Biochemist: The target is a DUF1036 domain-containing protein from Roseibium, with the sequence: MAAARLAVFLCAVALANTAEAGLRVCNGSVDLVNIAIGYETEDGLRTEGWWTITANACSQVLQEPLRQTKYYLHVADGFSESRLGGDITLCIREEKFVLYDGDQCWQRGLIEADFFQIETEGAEDWTVLLSYD

The starting minibinder is: MRIFYIRFHRNDDNPVLIVEDGDTGEEYTFVLPGFSPFSNYDAWFDEESDQLYLRDLDRNETYVLSLRDKRVEVLPDQ

Computed backbone of the complex, before any changes:
């Protein structure tokens, strides 16, 4: 009886543990980068920011197994300048954000930003290493 | 900016690391006994040497992957 109750509590606590798979972004440059991500959900195309990653370090930006085959990444340096062109324009905000639907950014009081596409080919765990000259 | 994609093929015995060069689309495969994809690690690429570094922060070891030679070297703990 006690072991079964303990197991139930441990299972509930285990749901608070970090996921074993997901999306990791690594900053291989000498400067800070600021990261926003995008991916499709049932509620629309979601964008989320910010992660600040120091030189030669990684951040686990998604901590659950990846469900989509396409993810989008926006990379900005410490001066808020975009470092990579993009495949799609989506919406961001200067402060920490979660946004849905990646269009009509200005009409919604949001900022347009270029995101490049990552194709995971069905992998549940994916790492993107950003390398600068 | 250059981009690499890194993923693991989860095998029963040994994880197989797959590195994809985002510019060329070329894939490199490495078997890294002792390296865990779920370990806390950092990664970076050194353009001068054409080598990718994986630092396992849990074991304080660094794996150096030579992409052209498809070789792995483990650097001793500093």
């Amino acid at each position: 009886m006690a072991a079964a109750r303990l197991a139930v509590f441990l299972c509930a606590v285990a749901l608070a543990n970090t996921a074993e798979a997901g999306l990791r972004v690594c900053n291989g440059s000498v400067d800070l980068v600021n990261i926003a991500i995008g991916y499709e959900t049932e509620d629309g195309l979601r964008t989320e920011g910010w992660w600040t990653i120091t030189a030669n370090a990684c951040s686990q930006v998604l901590q659950e197994p990846l469900r989509q085959t396409k993810y989008y990444l926006h990379v900005a340096d410490g001066f808020s300048e975009s470092r990579l062109g993009g495949d799609i324009t989506l919406c961001i905000r200067e402060e920490k954000f979660v946004l849905y639907d990646g269009d009509q950014c200005w009409q919604r009081g949001l900022i347009e930003a270029d995101f490049f596409q990552i194709e995971t080919e069905g992998a549940e765990d994916w790492t993107v290493l950003l390398s600068y000259d | 900016m250059r981009i690499f994609y890194i993923r693991f093929h989860r095998n029963d015995d040994n994880p197989v690391l797959i590195v994809e060069d985002g510019d060329t689309g070329e894939e490199y495969t490495f078997v890294l006994p002792g390296f865990s994809p779920f370990s806390n690690y950092d990664a970076w690429f050194d353009e001068e040497s054409d080598q990718l570094y994986l630092r396992d922060l849990d074991r304080n070891e660094t794996y150096v992957l030579s992409l052209r030679d498809k070789r792995v070297e483990v650097l001793p703990d500093q």

Structural biologist: All structures and outcomes here come from a structure prediction model, and real binding may differ.

Biochemist: What does E to K at binder position 47 do?

Structural biologist: E47 sits in a loop, with no lasting contact with the target. Computed binding stays about level, so the starting design remains our baseline. The lysine only grazes target D133, apparently too little for the opposite charges to matter.

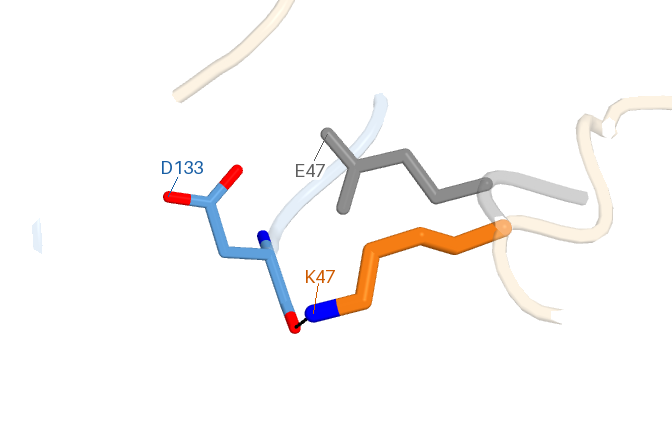
E to K at position 47 beside target D133, with the old side chain gray, the new one orange and the target blue. Only one of the repeated predictions is pictured each time, with dashes for its possible hydrogen bonds; the text follows the consensus of the predictions, so the two can differ.

Biochemist: What about R to Y at 2, F to Y at 4, R to F at 10 and D to Y at 42?

Structural biologist: In the binder's first strand, R2 and F4 make backbone hydrogen bonds to target S131 and L129, and R10 grazes target D125. Binder D42, in strand four, touches target N56 and A57 and bonds to the backbone of C58. The variant comes out far behind in the prediction. It has no reliable placement on the target, so no single change can be blamed.

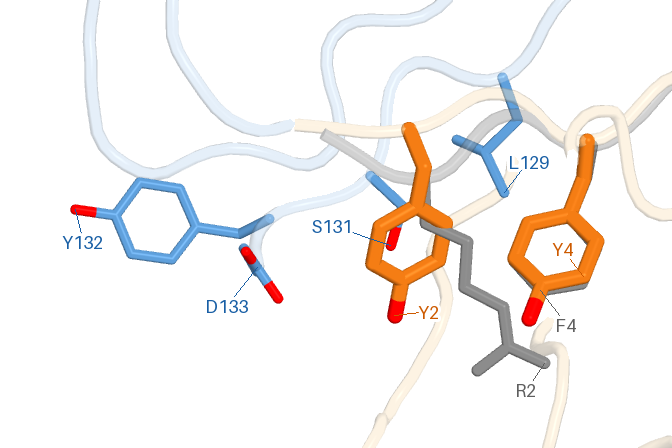
R to Y at 2 and F to Y at 4, with target L129, S131, Y132 and D133.

Biochemist: And R to L at 2 with P to W at 37?

Structural biologist: Binder R2 pairs with target S131, and the backbone of loop residue P37 bonds to target R24. Computed binding goes down. L2 keeps the pairing, but W37 loses hold of the target, and binder F38 leaves target E20. That suggests a disturbed loop, though neither change is tested alone.

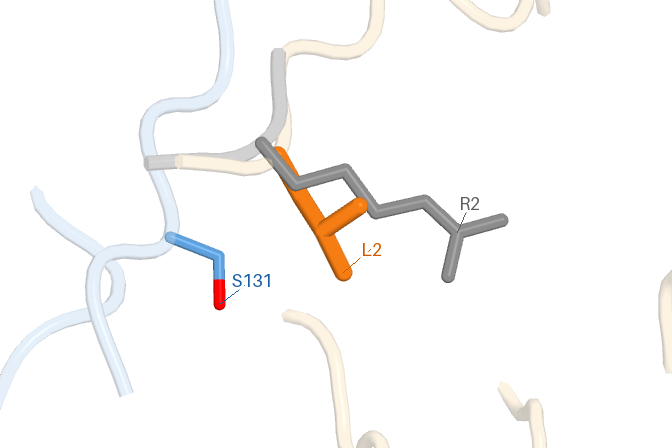
R to L at 2, with target S131.

Biochemist: Suppose we take M to W at 1, Y to F at 5, A to H at 43 and E to R at 47?

Structural biologist: Binder M1 rests on target R83, L84, L130 and Y132, Y5 on target I118, W126 and V128, and A43 on target C26, while E47 is free. This variant is predicted to bind much more weakly. Its position is uncertain, leaving the cause open.

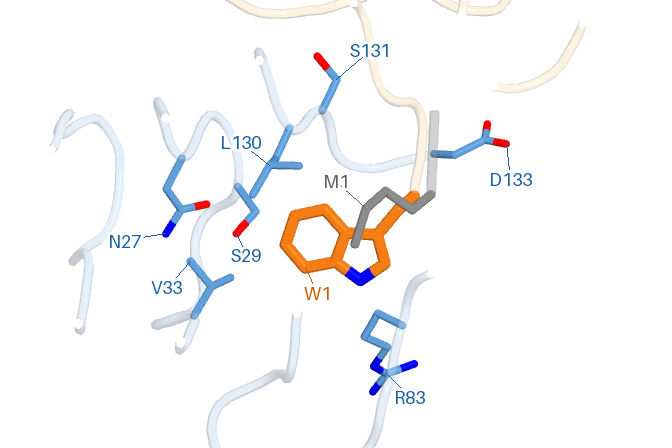
M to W at 1, with target residues including R83, L130 and S131.

Biochemist: How do Y to W at 41 and F to Y at 45 fare?

Structural biologist: Both lie in strand four. Binder Y41 lies against target R24, bonds to it through the backbone, and also bonds to target T127. F45 just brushes target L129 and S131. The pair comes out ahead in the prediction and becomes the baseline. W41 keeps the backbone bond and packs against both R24 and T127, while Y45 settles onto S131. Broader aromatic packing probably helps, but I can't divide the credit.

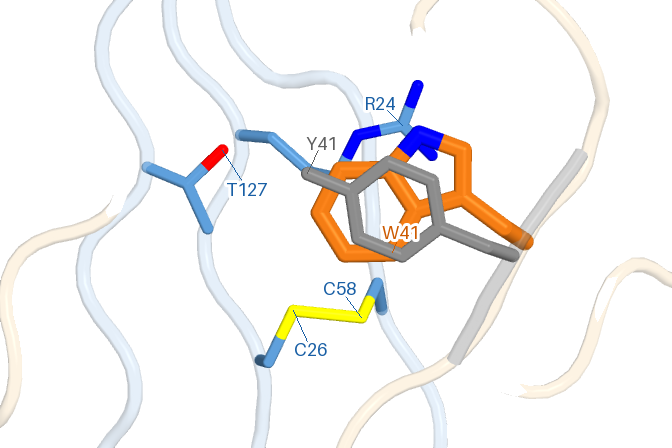
Y to W at 41, with target R24, C26, C58 and T127.

Biochemist: What follows from R to N at 7, F to L at 38, D to Y at 42 and Y to L at 45?

Structural biologist: Binder R7, F38 and Y45 touch target W126, E20 and S131 respectively, and D42 touches target A57 and bonds to the C58 backbone. Computed binding drops steeply. N7 and L45 keep their partners, L38 shifts to target A19, and Y42 meets target N56 without the C58 bond. Losing that bond may contribute, since aspartate is well suited to accepting a backbone hydrogen bond.

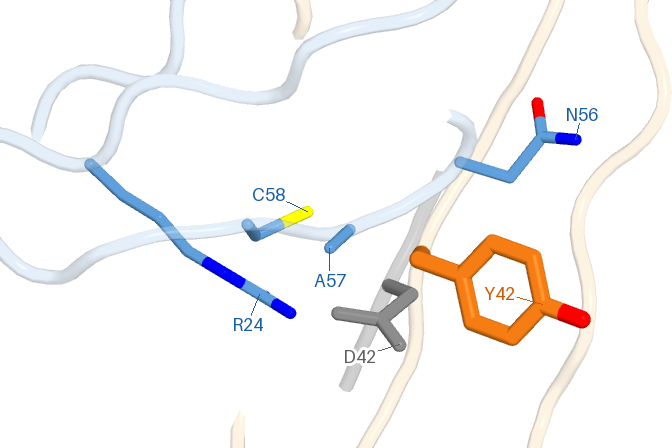
D to Y at 42, with target R24, N56, A57 and C58.

Biochemist: And F to Y at 4, P to A at 37, D to F at 42 and E to R at 47?

Structural biologist: Binder F4 pairs with target L129, P37 now only skims target R24, D42 holds target A57 and C58, and E47 sits against the like-charged target D133. The variant falls far behind in the prediction. No dependable arrangement emerges to explain why, although D42 is again among the residues replaced.

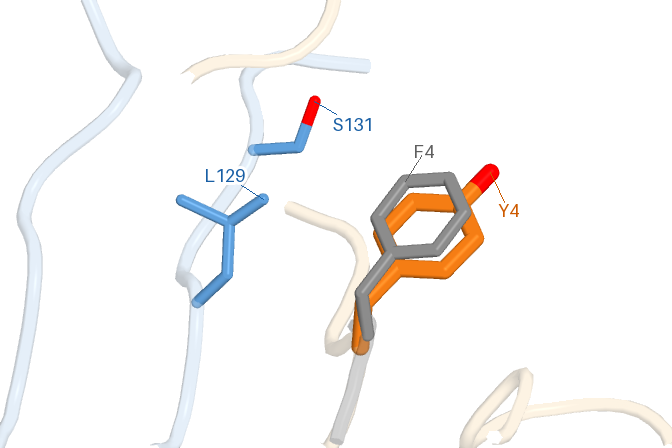
F to Y at 4, with target L129 and S131.

Biochemist: What does Y to V at 5 do alone?

Structural biologist: In this baseline, binder Y5 lies on target W126 and V128. With valine, binding is predicted to be far weaker, and the binder can no longer be placed with confidence. Valine suits strands, so the likely problem is that it is too short to cover this hydrophobic patch.

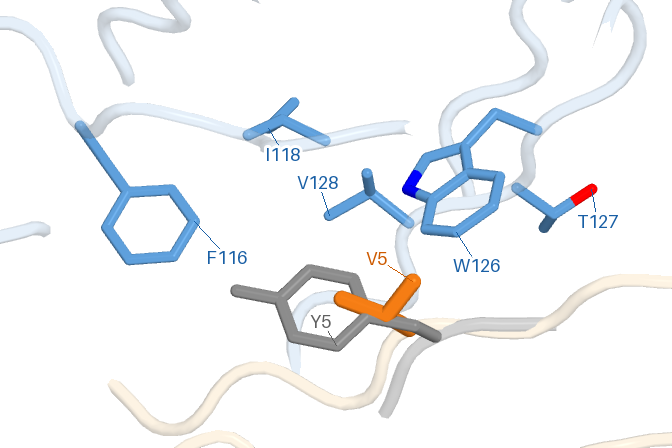
Y to V at 5, with target F116, I118, W126, T127 and V128.

Biochemist: And S to G at 39?

Structural biologist: This binder loop residue bonds through its backbone to target R24. Computed binding goes up, and G39 joins the baseline. The bond survives, and neighbouring F38 gains a contact with target D125. Glycine allows backbone angles that serine disfavors, which may let the loop fit more closely.

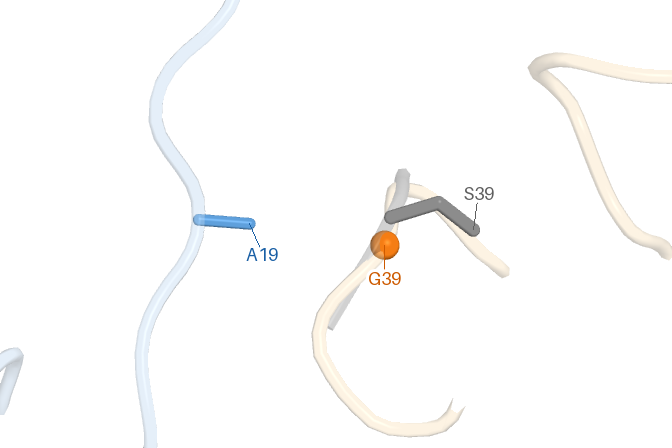
S to G at 39, with target A19.

Biochemist: How about R to S at 2, I to N at 3, F to N at 38 and W to T at 41?

Structural biologist: Binder R2 pairs with target S131, and I3 touches target L84 and F116. F38 covers target A19, E20, A21 and D125, and W41 covers target R24 and T127. The prediction puts this variant far behind. The binder sits differently: S2 and N3 lose the target, N38 meets target F79, and T41 grazes target V30, T54 and A55. Replacing three hydrophobic side chains with small polar ones probably removes the packing that held it in place.

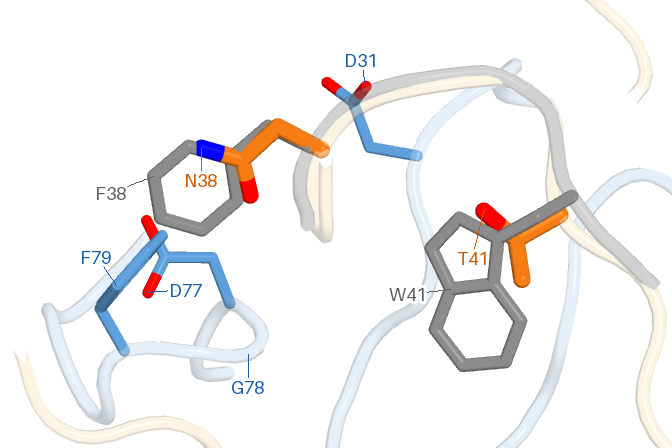
F to N at 38 and W to T at 41, with the old binder laid onto the new pose near target D31, D77, G78 and F79.

Biochemist: Then F to Q at 4, I to V at 6, R to Y at 7 and A to P at 43?

Structural biologist: Binder F4 and I6 pair with and lean on target L129 and T127, R7 touches target W126, and A43 lightly meets target C26, N56, C58 and L129. Computed binding goes down sharply, with no trustworthy placement. Proline could disrupt strand four and glutamine could weaken the packing on L129, but both are conjectures.

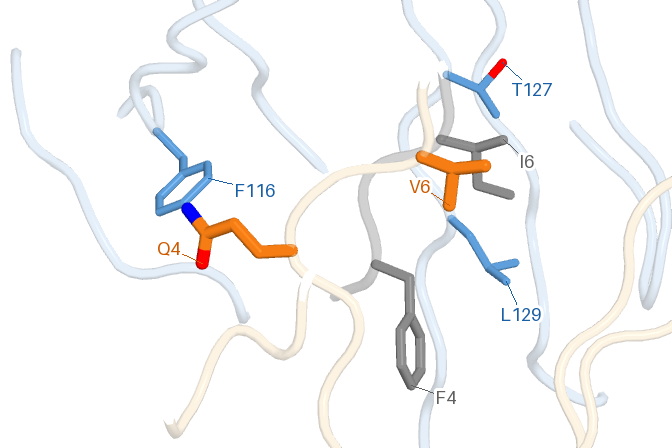
F to Q at 4 and I to V at 6, laid onto the earlier design's pose beside target F116, T127 and L129.

Biochemist: What about just I to L at 6?

Structural biologist: Binder I6 meets target T127 through both backbone and side chain. The prediction is essentially unchanged, and the baseline keeps isoleucine. Leucine makes the same contacts, so either aliphatic shape seems to fit.

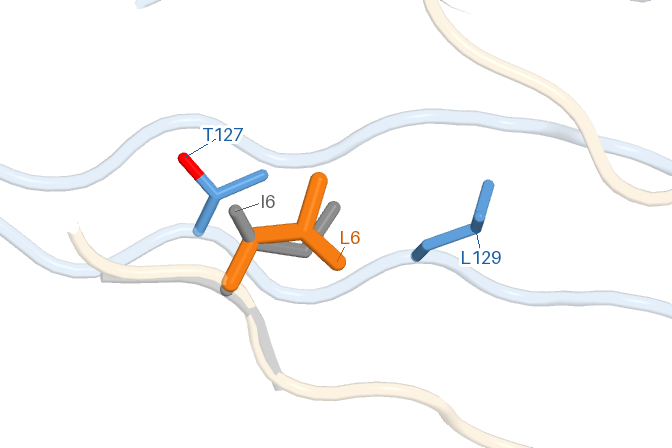
I to L at 6, with target T127 and L129.

Biochemist: And Y to L at 5, I to A at 6, R to V at 10 and F to H at 38?

Structural biologist: Binder Y5 covers target I118, W126 and V128, I6 meets target T127, R10 has no steady partner, and F38 spans target A19 to A21 and D125. The variant is predicted to bind far more weakly. L5 trades I118 for target F116, A6 keeps only its backbone bond, V10 stays free, and H38 retains only target E20. Binder L52 also leaves target L129. Thinner packing at several places probably adds up.

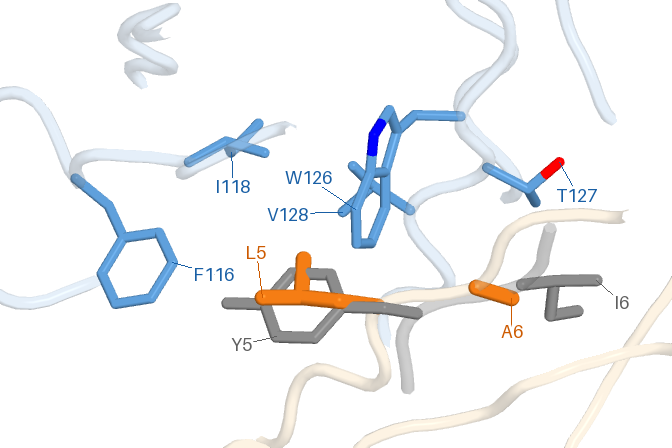
Y to L at 5 and I to A at 6, with target F116, I118, W126, T127 and V128.

Biochemist: How does I to H at 6 compare with the baseline?

Structural biologist: It replaces that same isoleucine on target T127, and computed binding falls a long way. Yet H6 keeps both T127 contacts and reaches target L129, which binder L52 loses. The contacts don't explain so large a drop. Partly burying a polar ring where an aliphatic chain sat may be costly.

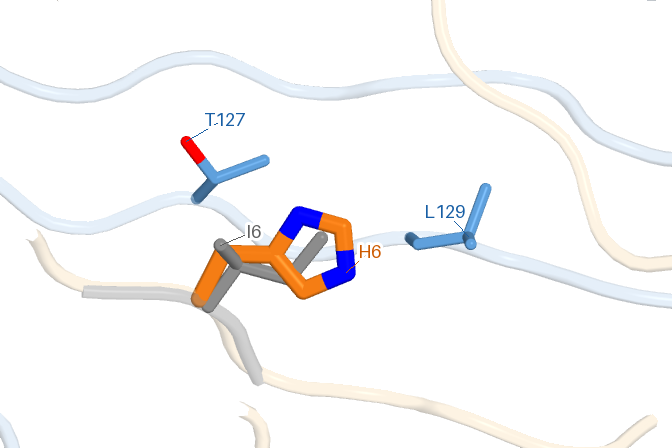
I to H at 6, with target T127 and L129.

Biochemist: What happens with I to V at 3, I to L at 6, L to V at 17 and T to I at 62?

Structural biologist: Binder I3 touches target L84 and F116, and I6 target T127. L17 and T62, in strands two and six, have no steady target contact. This variant is predicted to bind more tightly, and all four changes enter the baseline. V3 keeps only L84, L6 keeps T127, and the other two remain off the interface, so contacts don't account for the gain. An effect on the binder's own sheet is possible.

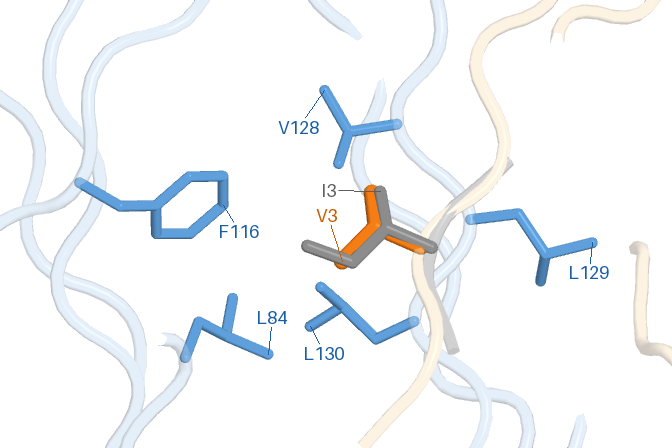
I to V at 3, with target L84, F116, V128, L129 and L130.

Biochemist: And E to K at 47, D to R at 50, L to V at 52 and R to K at 55?

Structural biologist: Binder E47 is near the negative target D133. In strand five, L52 touches target L129, while D50 and R55 have no steady partners there. Computed binding hardly moves, so the baseline stands. K47 touches D133, R50 and K55 stay clear, and V52 loosens from L129 as binder L6 reaches it. Relieving the charge repulsion brings no evident net benefit.

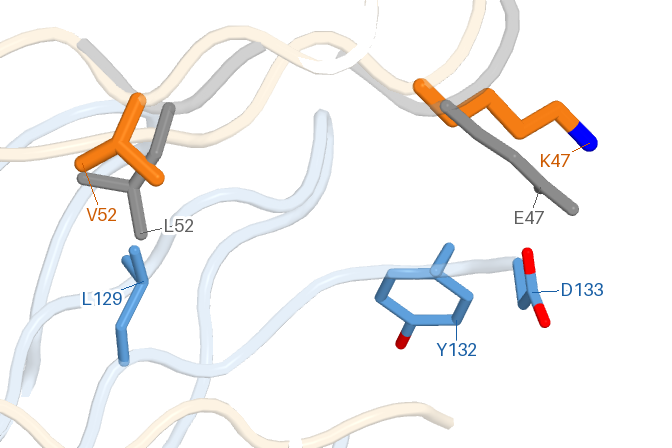
E to K at 47 and L to V at 52, with target L129, Y132 and D133.

Biochemist: What about L to V at 52 by itself?

Structural biologist: Binder L52 rests on target L129. The variant comes out about even in the prediction and isn't carried forward. V52 scarcely reaches L129, and binder V3 loses target L84, suggesting that neither contact is decisive.

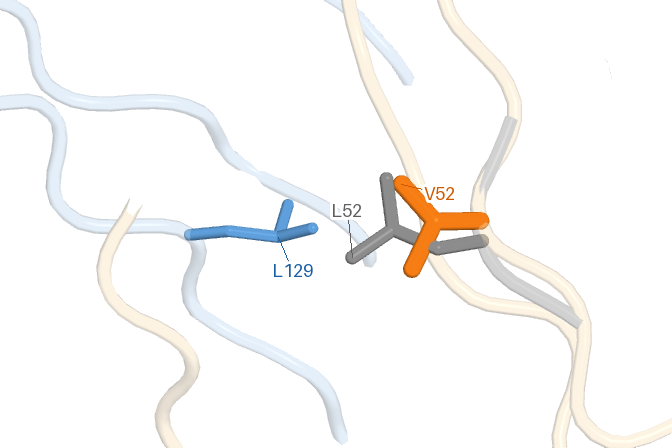
L to V at 52, with target L129.

Biochemist: And R to P at 7, V to L at 31, Q to E at 51 and I to T at 62?

Structural biologist: Binder R7 lies on target W126, and the others occupy strands without steady target contact. Computed binding goes far down. P7 still touches W126 and the rest gain no partners, so the contacts offer no explanation. Proline lacks a backbone NH and may distort the first strand, but it isn't tested alone.

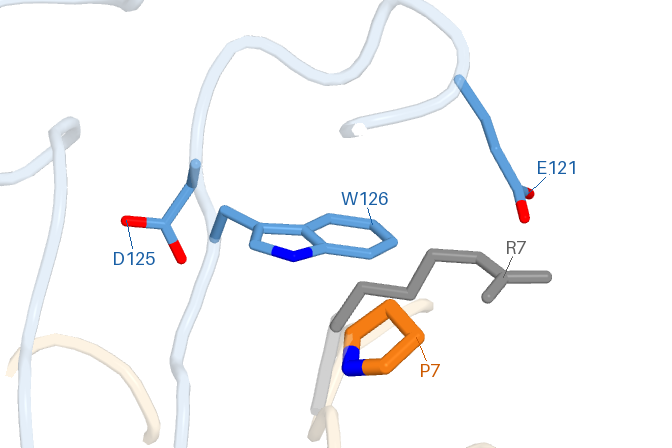
R to P at 7, with target E121, D125 and W126.

Biochemist: Which design is best overall?

Structural biologist: The one carrying V3, L6, V17, G39, W41, Y45 and I62. It is predicted to bind far more tightly than the start, with a confidently modelled interface: MRVFYLRFHRNDDNPVVIVEDGDTGEEYTFVLPGFSPFGNWDAWYDEESDQLYLRDLDRNEIYVLSLRDKRVEVLPDQ

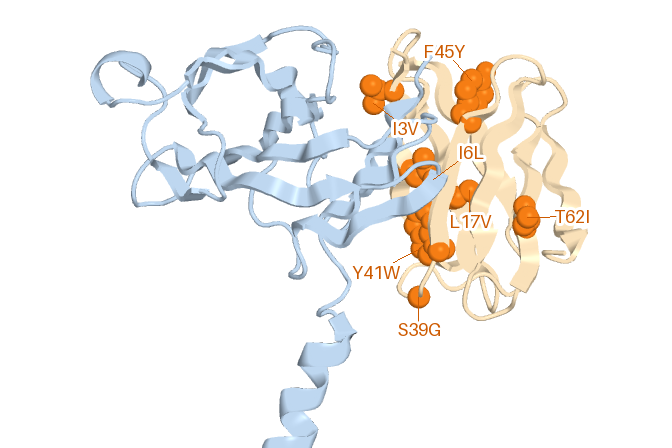
The final complex, with the target pale blue, the binder pale orange and side chains that differ from the start as orange spheres.

Biochemist: So what does this target want from a binder?

Structural biologist: The predictions favor a strand whose positions 2, 4 and 6 pair with the backbone of target S131, L129 and T127. Along it, they favor a large side chain at 5, here tyrosine over target I118, W126 and V128, and isoleucine or leucine at 6. The best design also keeps hydrophobic residues at 1, 3 and 4.

Around target R24, they favor glycine at binder position 39, and tryptophan at 41 together with tyrosine at 45, which reaches target S131. Binder F38 and D42, the latter bonded to target C58, look worth keeping, though they are only replaced in combinations.

The clearest things to avoid are valine at 5 and histidine at 6. Less directly, the predictions argue against proline in the contacting strands, aromatics at 42 and small polar replacements for the hydrophobic contacts. Reversing the charge at 47 with lysine or shortening 52 to valine makes little difference to computed binding.